Substitutions in an antibody Fv against a glutaredoxin domain-containing protein

An aspartate in a short turn between two strands marked the site on the target, a glutaredoxin domain-containing protein from Bacillota. All structures and binding effects described here came from computational prediction, and none from experiment.

Target sequence: MEKLIVFGSDKCPDCPPALEELDRKNISYEFVNITDSIPNLKRFLIIRDSNTKFEKIKNNGSVGIPCFYKDGDVFFNIEEIL

Starting Fv: VH: QVQLQQSGAELVKPGASVKLSCKASGYTFTSSDIYWVKQRPGQGLEWIGEIDPSDGDTNFNEKFKSKATLTVDKSSSTAYMQLSSLTSEDSAVYYCTRGGFFSYWGQGTLVTVSA VL: DIQMTQSPASLSVSVGETVTITCRASENVDFMLAWYQQKQGKSPQLLVYAASNLADGVPSRFSGSGSGTQYSLKINSLQSEDFGSYYCQHYYGPTRTFGGGTKLEIK

Predicted structure:
Amino acid sequence: MEKLIVFGSDKCPDCPPALEELDRKNISYEFVNITDSIPNLKRFLIIRDSNTKFEKIKNNGSVGIPCFYKDGDVFFNIEEIL
Amino acid sequence: QVQLQQSGAELVKPGASVKLSCKASGYTFTSSDIYWVKQRPGQGLEWIGEIDPSDGDTNFNEKFKSKATLTVDKSSSTAYMQLSSLTSEDSAVYYCTRGGFFSYWGQGTLVTVSA
Amino acid sequence: DIQMTQSPASLSVSVGETVTITCRASENVDFMLAWYQQKQGKSPQLLVYAASNLADGVPSRFSGSGSGTQYSLKINSLQSEDFGSYYCQHYYGPTRTFGGGTKLEIK
């Protein structure tokens, strides 16, 4: 399934606008709220700790959300995904 | 239709370099990473590395880090892999793929290194 | 690097039989595992991603399962078009490793 997963949090101010933009463009996605449960956080951390695109984010002390995980690829700019 | 059209077969001498191309169509080029895979005749598959077309960022299998150079040309929606200092061990079919699950594959490019 | 041990290396079976191919990882890959089919002279094609999700257009006779270090691909009621080579691949961590492959031949 080539579906989009969005890792984020309802406590992250950048996340609701991103989800609204996806909805506006009729893009299907699964939202994983990483502050909702330990399993959700672990799903995100596996990707965050294994993907070199997170190096600058970690160096800046940031969490790295919203994170757009599409077809196994990581993106941070919503404009980069369909 | 998503398509990855790879360049034609190459016959090259040991010690030379070769540059393979992978032209993408049917999707927004920057919306998926491009991956490269090696398959020696009658053998399995090896991941070489990947490139993010949006900024050219790369990640390599350590085995291929000094062998392969990955680049993209966004204006032509084309990814490139250059293989350097060729030996007979580099004779293989090379595939490009789109997306982290390798959902779409090019047709492969045969590289033959002949003394 | 995480090593992938795939078995069997080859298998001779008849149309209509059920086949299971296994893949063992040297470390936990936490469902970050895919299966590919390669028919003779063709590019590989994605069958399964995330251990158990069928790729679009893949017949329901294919199924993936497993967790941790042990994963399987099952093919129920083999069809003539299913013969070829099968590869697992992990994508856990910054690296990716394929299994050695399984050649599925007509008996």
């Amino acid at each position: 399934m080539e579906k989009l997963i969005v890792f984020g949090s309802d406590k992250c101010p950048d996340c609701p606008p991103a989800l609204e933009e996806l909805d506006r463009k009729n893009i299907s996605y699964e939202f994983v709220n990483i502050t909702d449960s330990i399993p959700n956080l672990k799903r995100f951390l596996i990707i965050r700790d294994s993907n070199t695109k997170f190096e600058k984010i970690k160096n800046n002390g940031s969490v790295g959300i919203p994170c757009f995980y599409k077809d196994g690829d990581v993106f941070f700019n919503i404009e980069e995904i369909l | 239709q998503v398509q990855l059209q790879q360049s034609g077969a190459e016959l090259v001498k040991p010690g030379a370099s070769v540059k393979l191309s992978c032209k993408a169509s049917g999707y927004t080029f920057t919306s998926s990473d491009i991956y490269w895979v090696k398959q020696r005749p009658g053998q399995g598959l090896e991941w070489i590395g990947e490139i993010d077309p949006s900024d050219g960022d790369t990640n390599f299998n350590e085995k291929f880090k000094s062998k392969a150079t990955l680049t993209v040309d966004k204006s032509s929606s084309t990814a490139y892999m250059q293989l350097s200092s060729l030996t007979s061990e580099d004779s293989a079919v090379y595939y490009c793929t789109r997306g982290g699950f390798f959902s779409y594959w090019g047709q492969g490019t045969l590289v033959t290194v002949s003394a | 690097d995480i090593q992938m041990t795939q078995s069997p290396a080859s298998l001779s079976v008849s149309v209509g039989e059920t086949v299971t191919i296994t893949c063992r990882a040297s470390e936990n890959v936490d469902f970050m595992l895919a299966w590919y089919q390669q028919k003779q002279g063709k590019s590989p094609q994605l069958l399964v991603y995330a251990a158990s999700n069928l790729a679009d257009g893949v017949p329901s006779r294919f199924s993936g399962s497993g967790s941790g270090t042990q994963y399987s691909l099952k093919i129920n009621s083999l069809q003539s078009e299913d013969f070829g080579s099968y590869y697992c691949q992990h994508y856990y961590g910054p690296t990716r490793t394929f299994g050695g492959g399984t050649k599925l031949e007509i008996k």

Residues were numbered sequentially along each chain, without an antibody numbering scheme. The aspartate, target D71, initially hydrogen-bonded to heavy-chain G100, F101 and S103. Heavy-chain D33 and D52 formed salt bridges with target K53, while the light chain touched target M1 and I46. Each candidate carried one substitution and was compared with the baseline, the best design up to that point.

Light-chain G93H, in CDR-L3, reduced predicted binding. Glycine had only grazed target S50, whereas histidine made a backbone hydrogen bond to it and packed against target S50 and N51. The added contacts did not explain the loss, though the loop may have needed glycine's small size or flexibility.

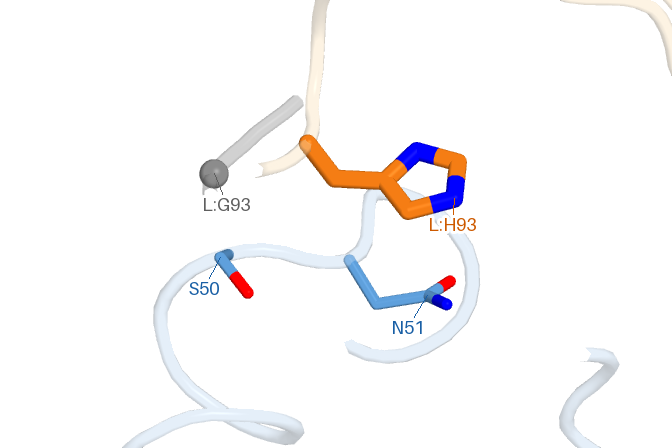
Light-chain G93H near target S50 and N51, with the old side chain gray, the new one orange and target residues blue. Here and below, any dashes link polar atoms that lie close in one sampled model; some don't hold up in repeat predictions, and the text doesn't count them.

Heavy-chain F101I, in CDR-H3, was predicted to weaken binding greatly. Phenylalanine had rested against target Y69, D71 and G72, with a backbone hydrogen bond to D71. With isoleucine, the complex could not be modelled reliably, suggesting that a flat ring suited the turn better than a branched side chain.

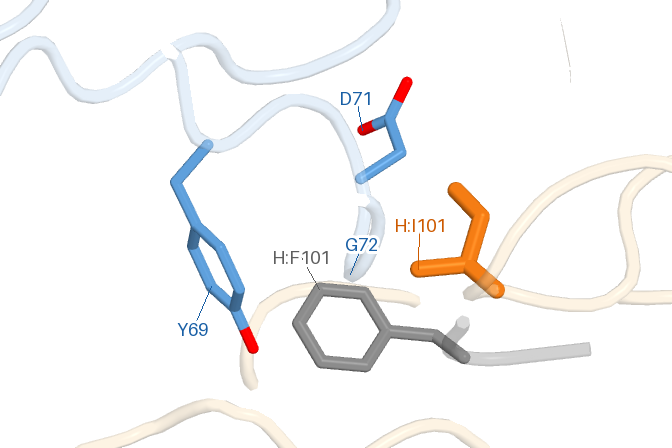
Heavy-chain F101I with target Y69, D71 and G72.

The candidate with light-chain Y49R ranked worse. This framework tyrosine had packed against target M1, while arginine found no lasting partner. A neutral ring was probably a better neighbor for methionine than a flexible, charged group.

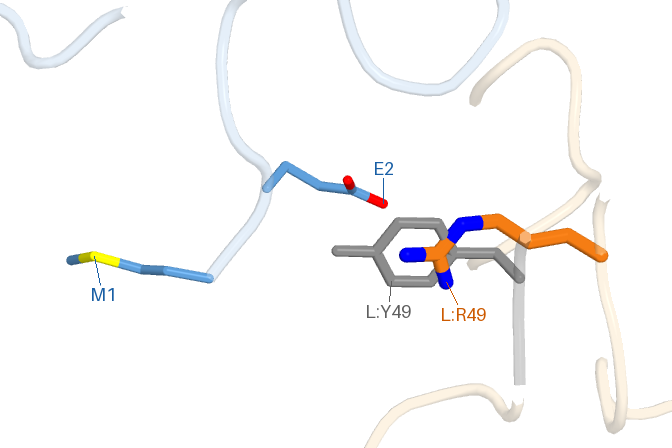
Light-chain Y49R beside target M1 and E2.

Light-chain D30F, in CDR-L1, improved predicted binding and entered the baseline. Both residues packed against target I46, but phenylalanine offered a nonpolar face, plausibly avoiding the cost of shielding a carboxylate from water. Elsewhere, light-chain D56 reached target M1, while packing slackened between heavy-chain F101 and target Y69 and between light-chain M32 and target I46.

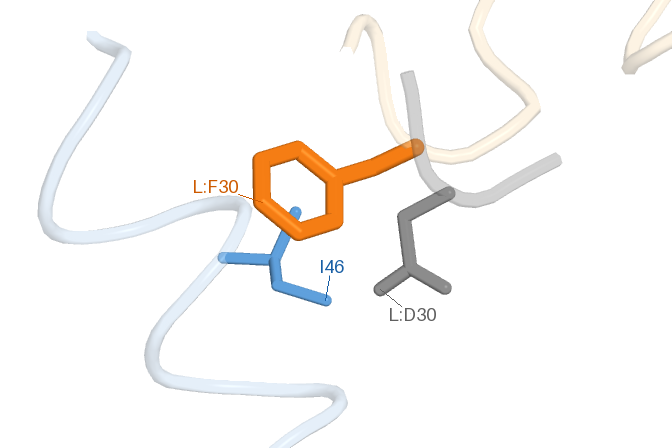
Light-chain D30F next to target I46.

With light-chain A51S, in CDR-L2, predicted binding was essentially unchanged. Neither residue engaged the target consistently, so the added hydroxyl had no evident role, and alanine stayed.

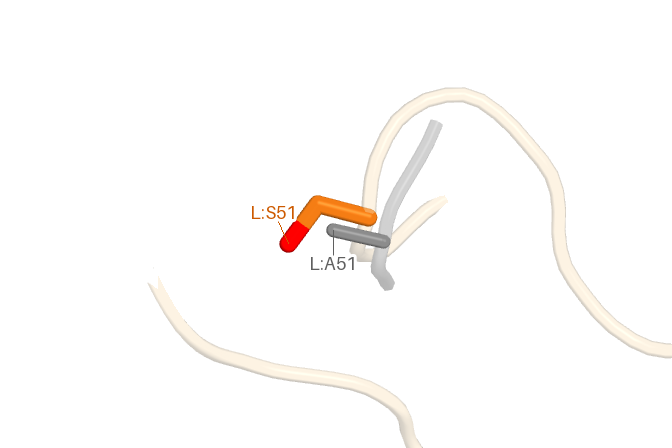
Light-chain A51S, with no target residue near enough to be drawn.

Light-chain G93Y brought a large predicted loss. In place of glycine's glancing contact with target S50, tyrosine gave no dependable binding arrangement. Together with the histidine result, this suggested that the position tolerated bulky rings poorly.

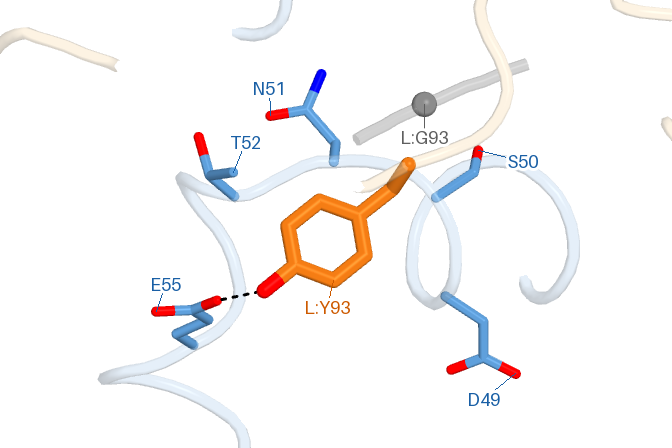
Light-chain G93Y with target D49, S50, N51, T52 and E55.

Heavy-chain G100E, in CDR-H3, ranked far worse. The glycine backbone had hydrogen-bonded to target D71 and D73, and with glutamate the placement of the Fv became uncertain. Crowding and repulsion from these aspartates were both possible causes.

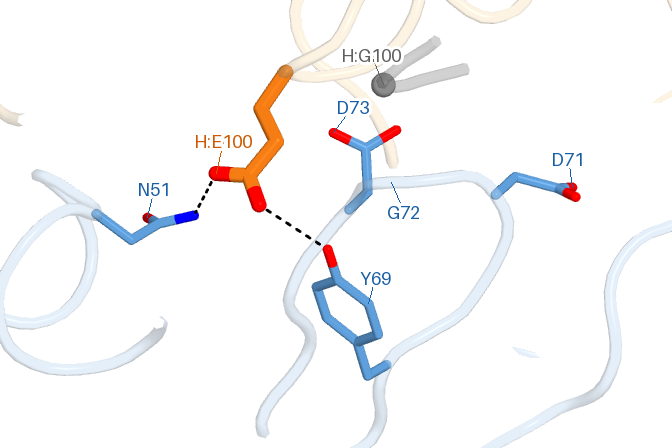
Heavy-chain G100E near target Y69, D71, G72 and D73.

Light-chain Y49L sharply reduced predicted binding. In this baseline the tyrosine had no persistent target contact, nor did leucine, although light-chain D56 lost its packing against target M1. That hardly explained so large an effect, and the ring may have supported the neighboring loops in a way that neither leucine nor arginine could.

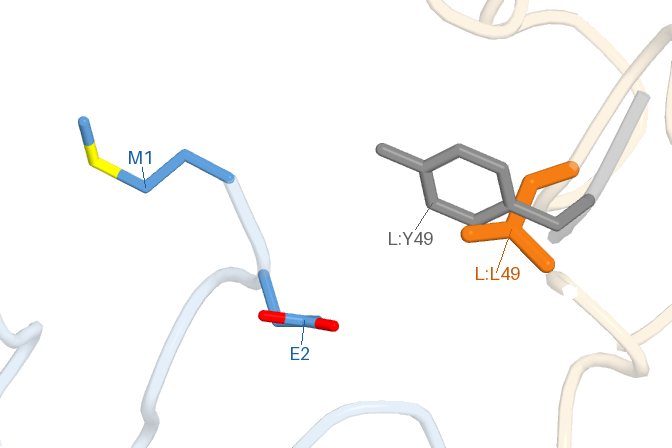
Light-chain Y49L beside target M1 and E2.

The heavy-chain G100S candidate was predicted to bind much more weakly. Like glutamate, serine left no credible model to replace the one in which glycine bonded to target D71 and D73. Because serine is small and neutral, charge alone could not explain both results. The close approach to the turn probably required glycine's lack of a side chain or its backbone freedom.

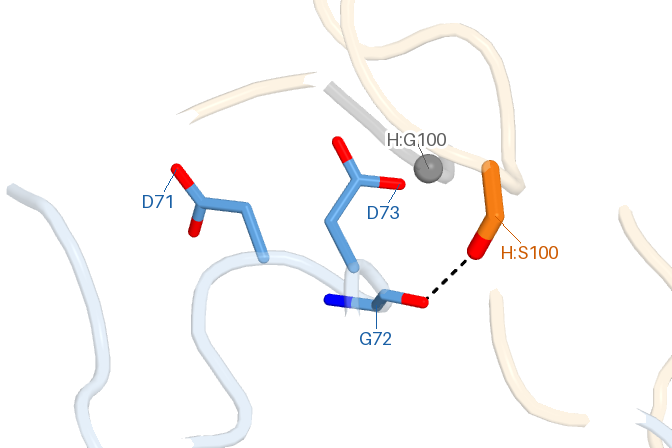
Heavy-chain G100S with target D71, G72 and D73.

Light-chain M32Q, in CDR-L1, ranked about level with the baseline and was not retained. Methionine had brushed target I46 and Y69, and glutamine packed against I46. Light-chain G93 gained a backbone hydrogen bond to target S50 as light-chain Y92 lost its packing there, changes that may have offset each other.

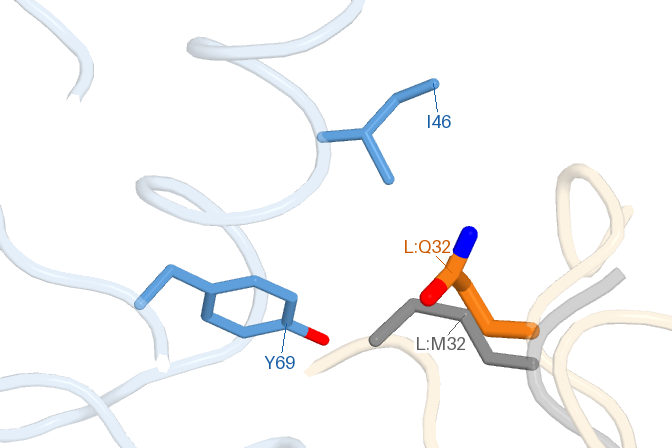
Light-chain M32Q near target I46 and Y69.

Heavy-chain F101I, now made in the baseline carrying light-chain F30, reduced predicted binding. Phenylalanine had covered target D71 and G72, whereas isoleucine packed only against D71 and made a backbone hydrogen bond to it. The loss was milder than before, but again suggested that the ring covered the turn better.

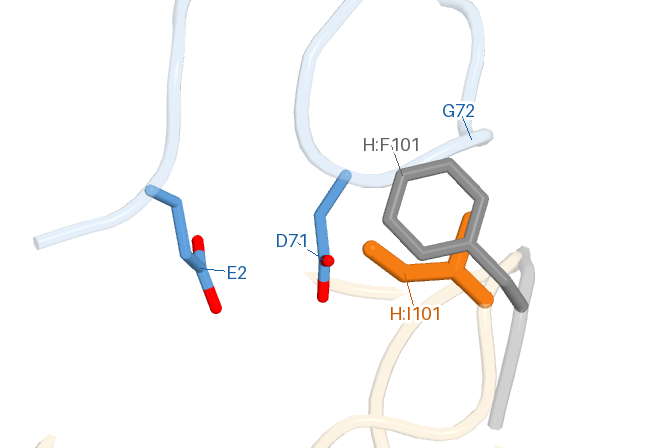
Heavy-chain F101I with target E2, D71 and G72.

Heavy-chain S31G, in CDR-H1, made no appreciable difference to predicted binding. Serine's hydrogen bond to target K70 gave way to a backbone hydrogen bond with target E80, and heavy-chain N59 settled against target T52. The exchange appeared even, and serine remained.

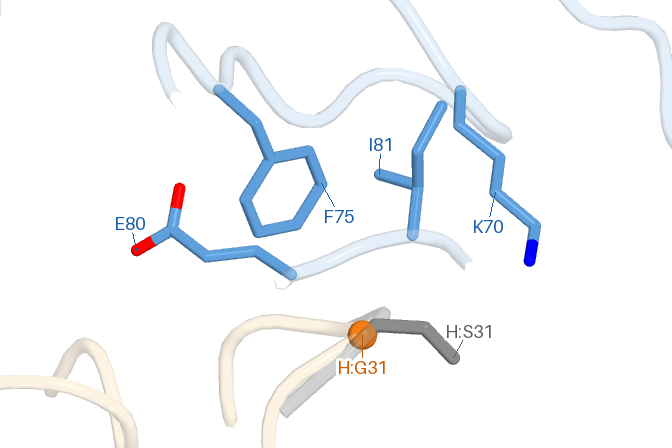
Heavy-chain S31G among target K70, F75, E80 and I81.

Light-chain P94G, in CDR-L3, was predicted to strengthen binding and was carried forward. Proline had lain at the edge of contact with target S50 and T52, while glycine formed a backbone hydrogen bond with S50. Removing the proline ring frees an amide hydrogen and loosens the backbone, either of which could have allowed this bond. Heavy-chain F101 regained target Y69, and light-chain M32 packed against target I46 and S50, although light-chain D56 and Y92 lost their packing against target M1 and S50, respectively.

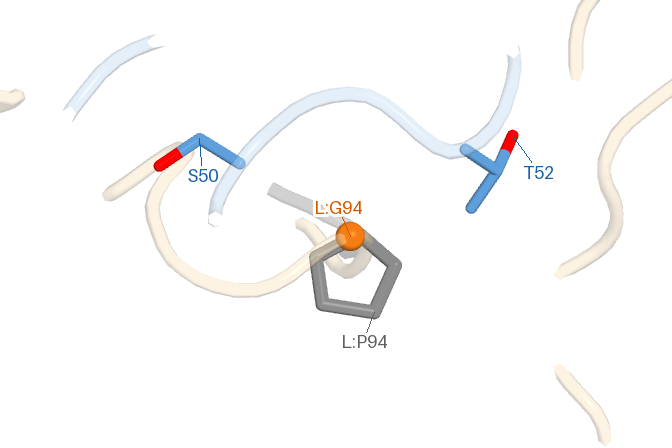
Light-chain P94G next to target S50 and T52.

A large predicted loss followed light-chain Y92M, in the same loop. Tyrosine had packed against target D49; methionine lay against target S50 instead, and light-chain G93 lost its backbone hydrogen bond to S50. The rigid ring may have held the glycine-rich loop in position against the helix.

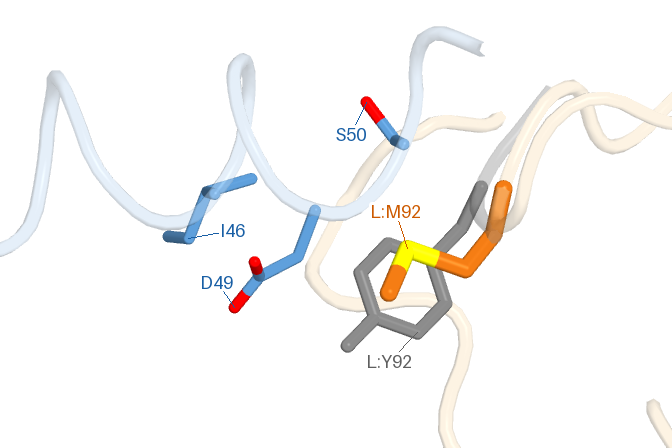
Light-chain Y92M with target I46, D49 and S50.

Heavy-chain S103T, in CDR-H3, left predicted binding unchanged and was not adopted. Both side chains hydrogen-bonded to target D71, so the extra methyl group seemed to be tolerated without contributing.

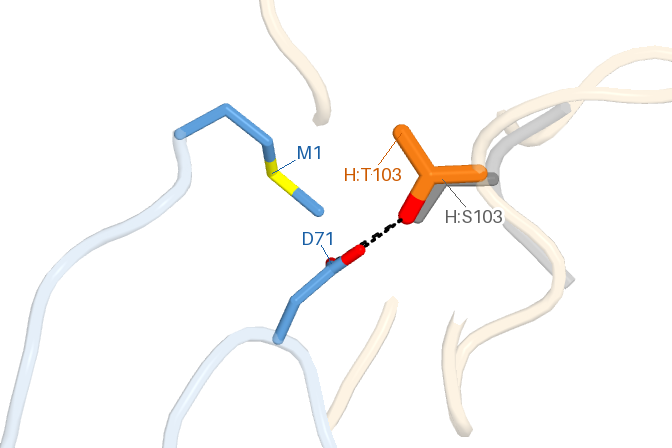
Heavy-chain S103T near target M1 and D71.

Heavy-chain D52Y, in CDR-H2, ranked better and joined the baseline. Aspartate had packed against target K53 and formed a salt bridge with it, but also sat near the negative charge of target E80. Tyrosine kept the packing and hydrogen-bonded to target T52. The new bond and relief from repulsion probably outweighed the lost salt bridge, particularly as heavy-chain D33 still paired with the lysine.

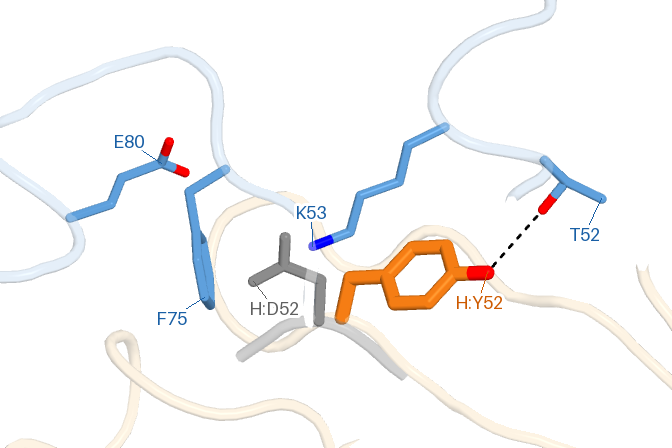
Heavy-chain D52Y among target T52, K53, F75 and E80.

The candidate with heavy-chain S54I, also in CDR-H2, ranked about the same as the baseline. Serine's hydrogen bond to target E80 was replaced by packing against target F75 and E80, while light-chain Y49 lost contact with target M1. Polar and nonpolar contacts appeared to serve similarly here, and serine was kept.

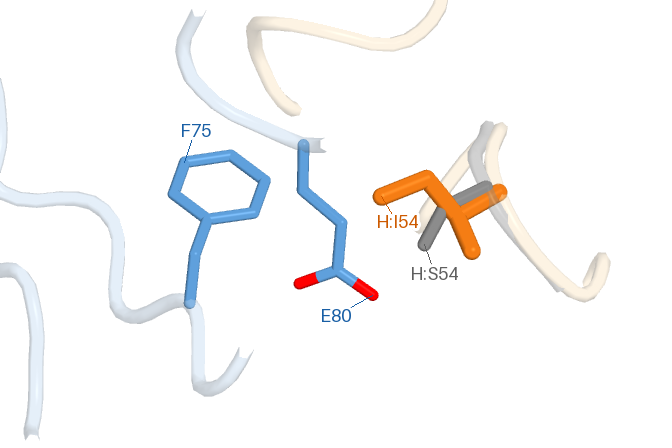
Heavy-chain S54I beside target F75 and E80.

The best design overall combined light-chain D30F and P94G with heavy-chain D52Y. It was predicted to bind far more tightly than the starting Fv, with a confidently modelled interface.

Final Fv: VH: QVQLQQSGAELVKPGASVKLSCKASGYTFTSSDIYWVKQRPGQGLEWIGEIYPSDGDTNFNEKFKSKATLTVDKSSSTAYMQLSSLTSEDSAVYYCTRGGFFSYWGQGTLVTVSA VL: DIQMTQSPASLSVSVGETVTITCRASENVFFMLAWYQQKQGKSPQLLVYAASNLADGVPSRFSGSGSGTQYSLKINSLQSEDFGSYYCQHYYGGTRTFGGGTKLEIK

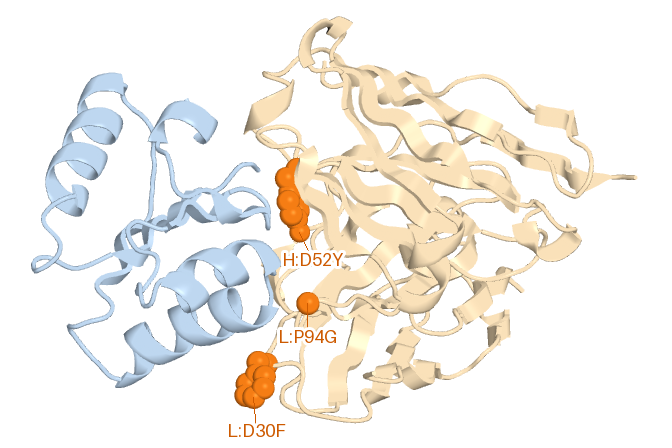
The final complex, with the target pale blue, the Fv pale orange and side chains differing from the start shown as orange spheres.

At the target turn from D71 to D73, the predictions favored glycine at heavy-chain 100 for close backbone bonding, an aromatic ring at heavy-chain 101 and a small hydroxyl side chain at heavy-chain 103. Heavy-chain Y35 to target D73, heavy-chain R98 to target E2 and heavy-chain D33 to target K53 supplied further polar contacts, although these positions were never varied. Near target T52, K53 and E80, tyrosine was preferred to aspartate at heavy-chain 52.

Along the target surface from I46 to S50, the predictions favored a nonpolar ring at light-chain 30 and tyrosine at light-chain 92, followed by glycines at 93 and 94 whose backbones could reach target S50. Tyrosine was also preferred at light-chain 49, near target M1. They disfavored adding a side chain at heavy-chain 100, placing bulky rings at light-chain 93, and giving up the aromatic residues at heavy-chain 101 or light-chain 49 and 92.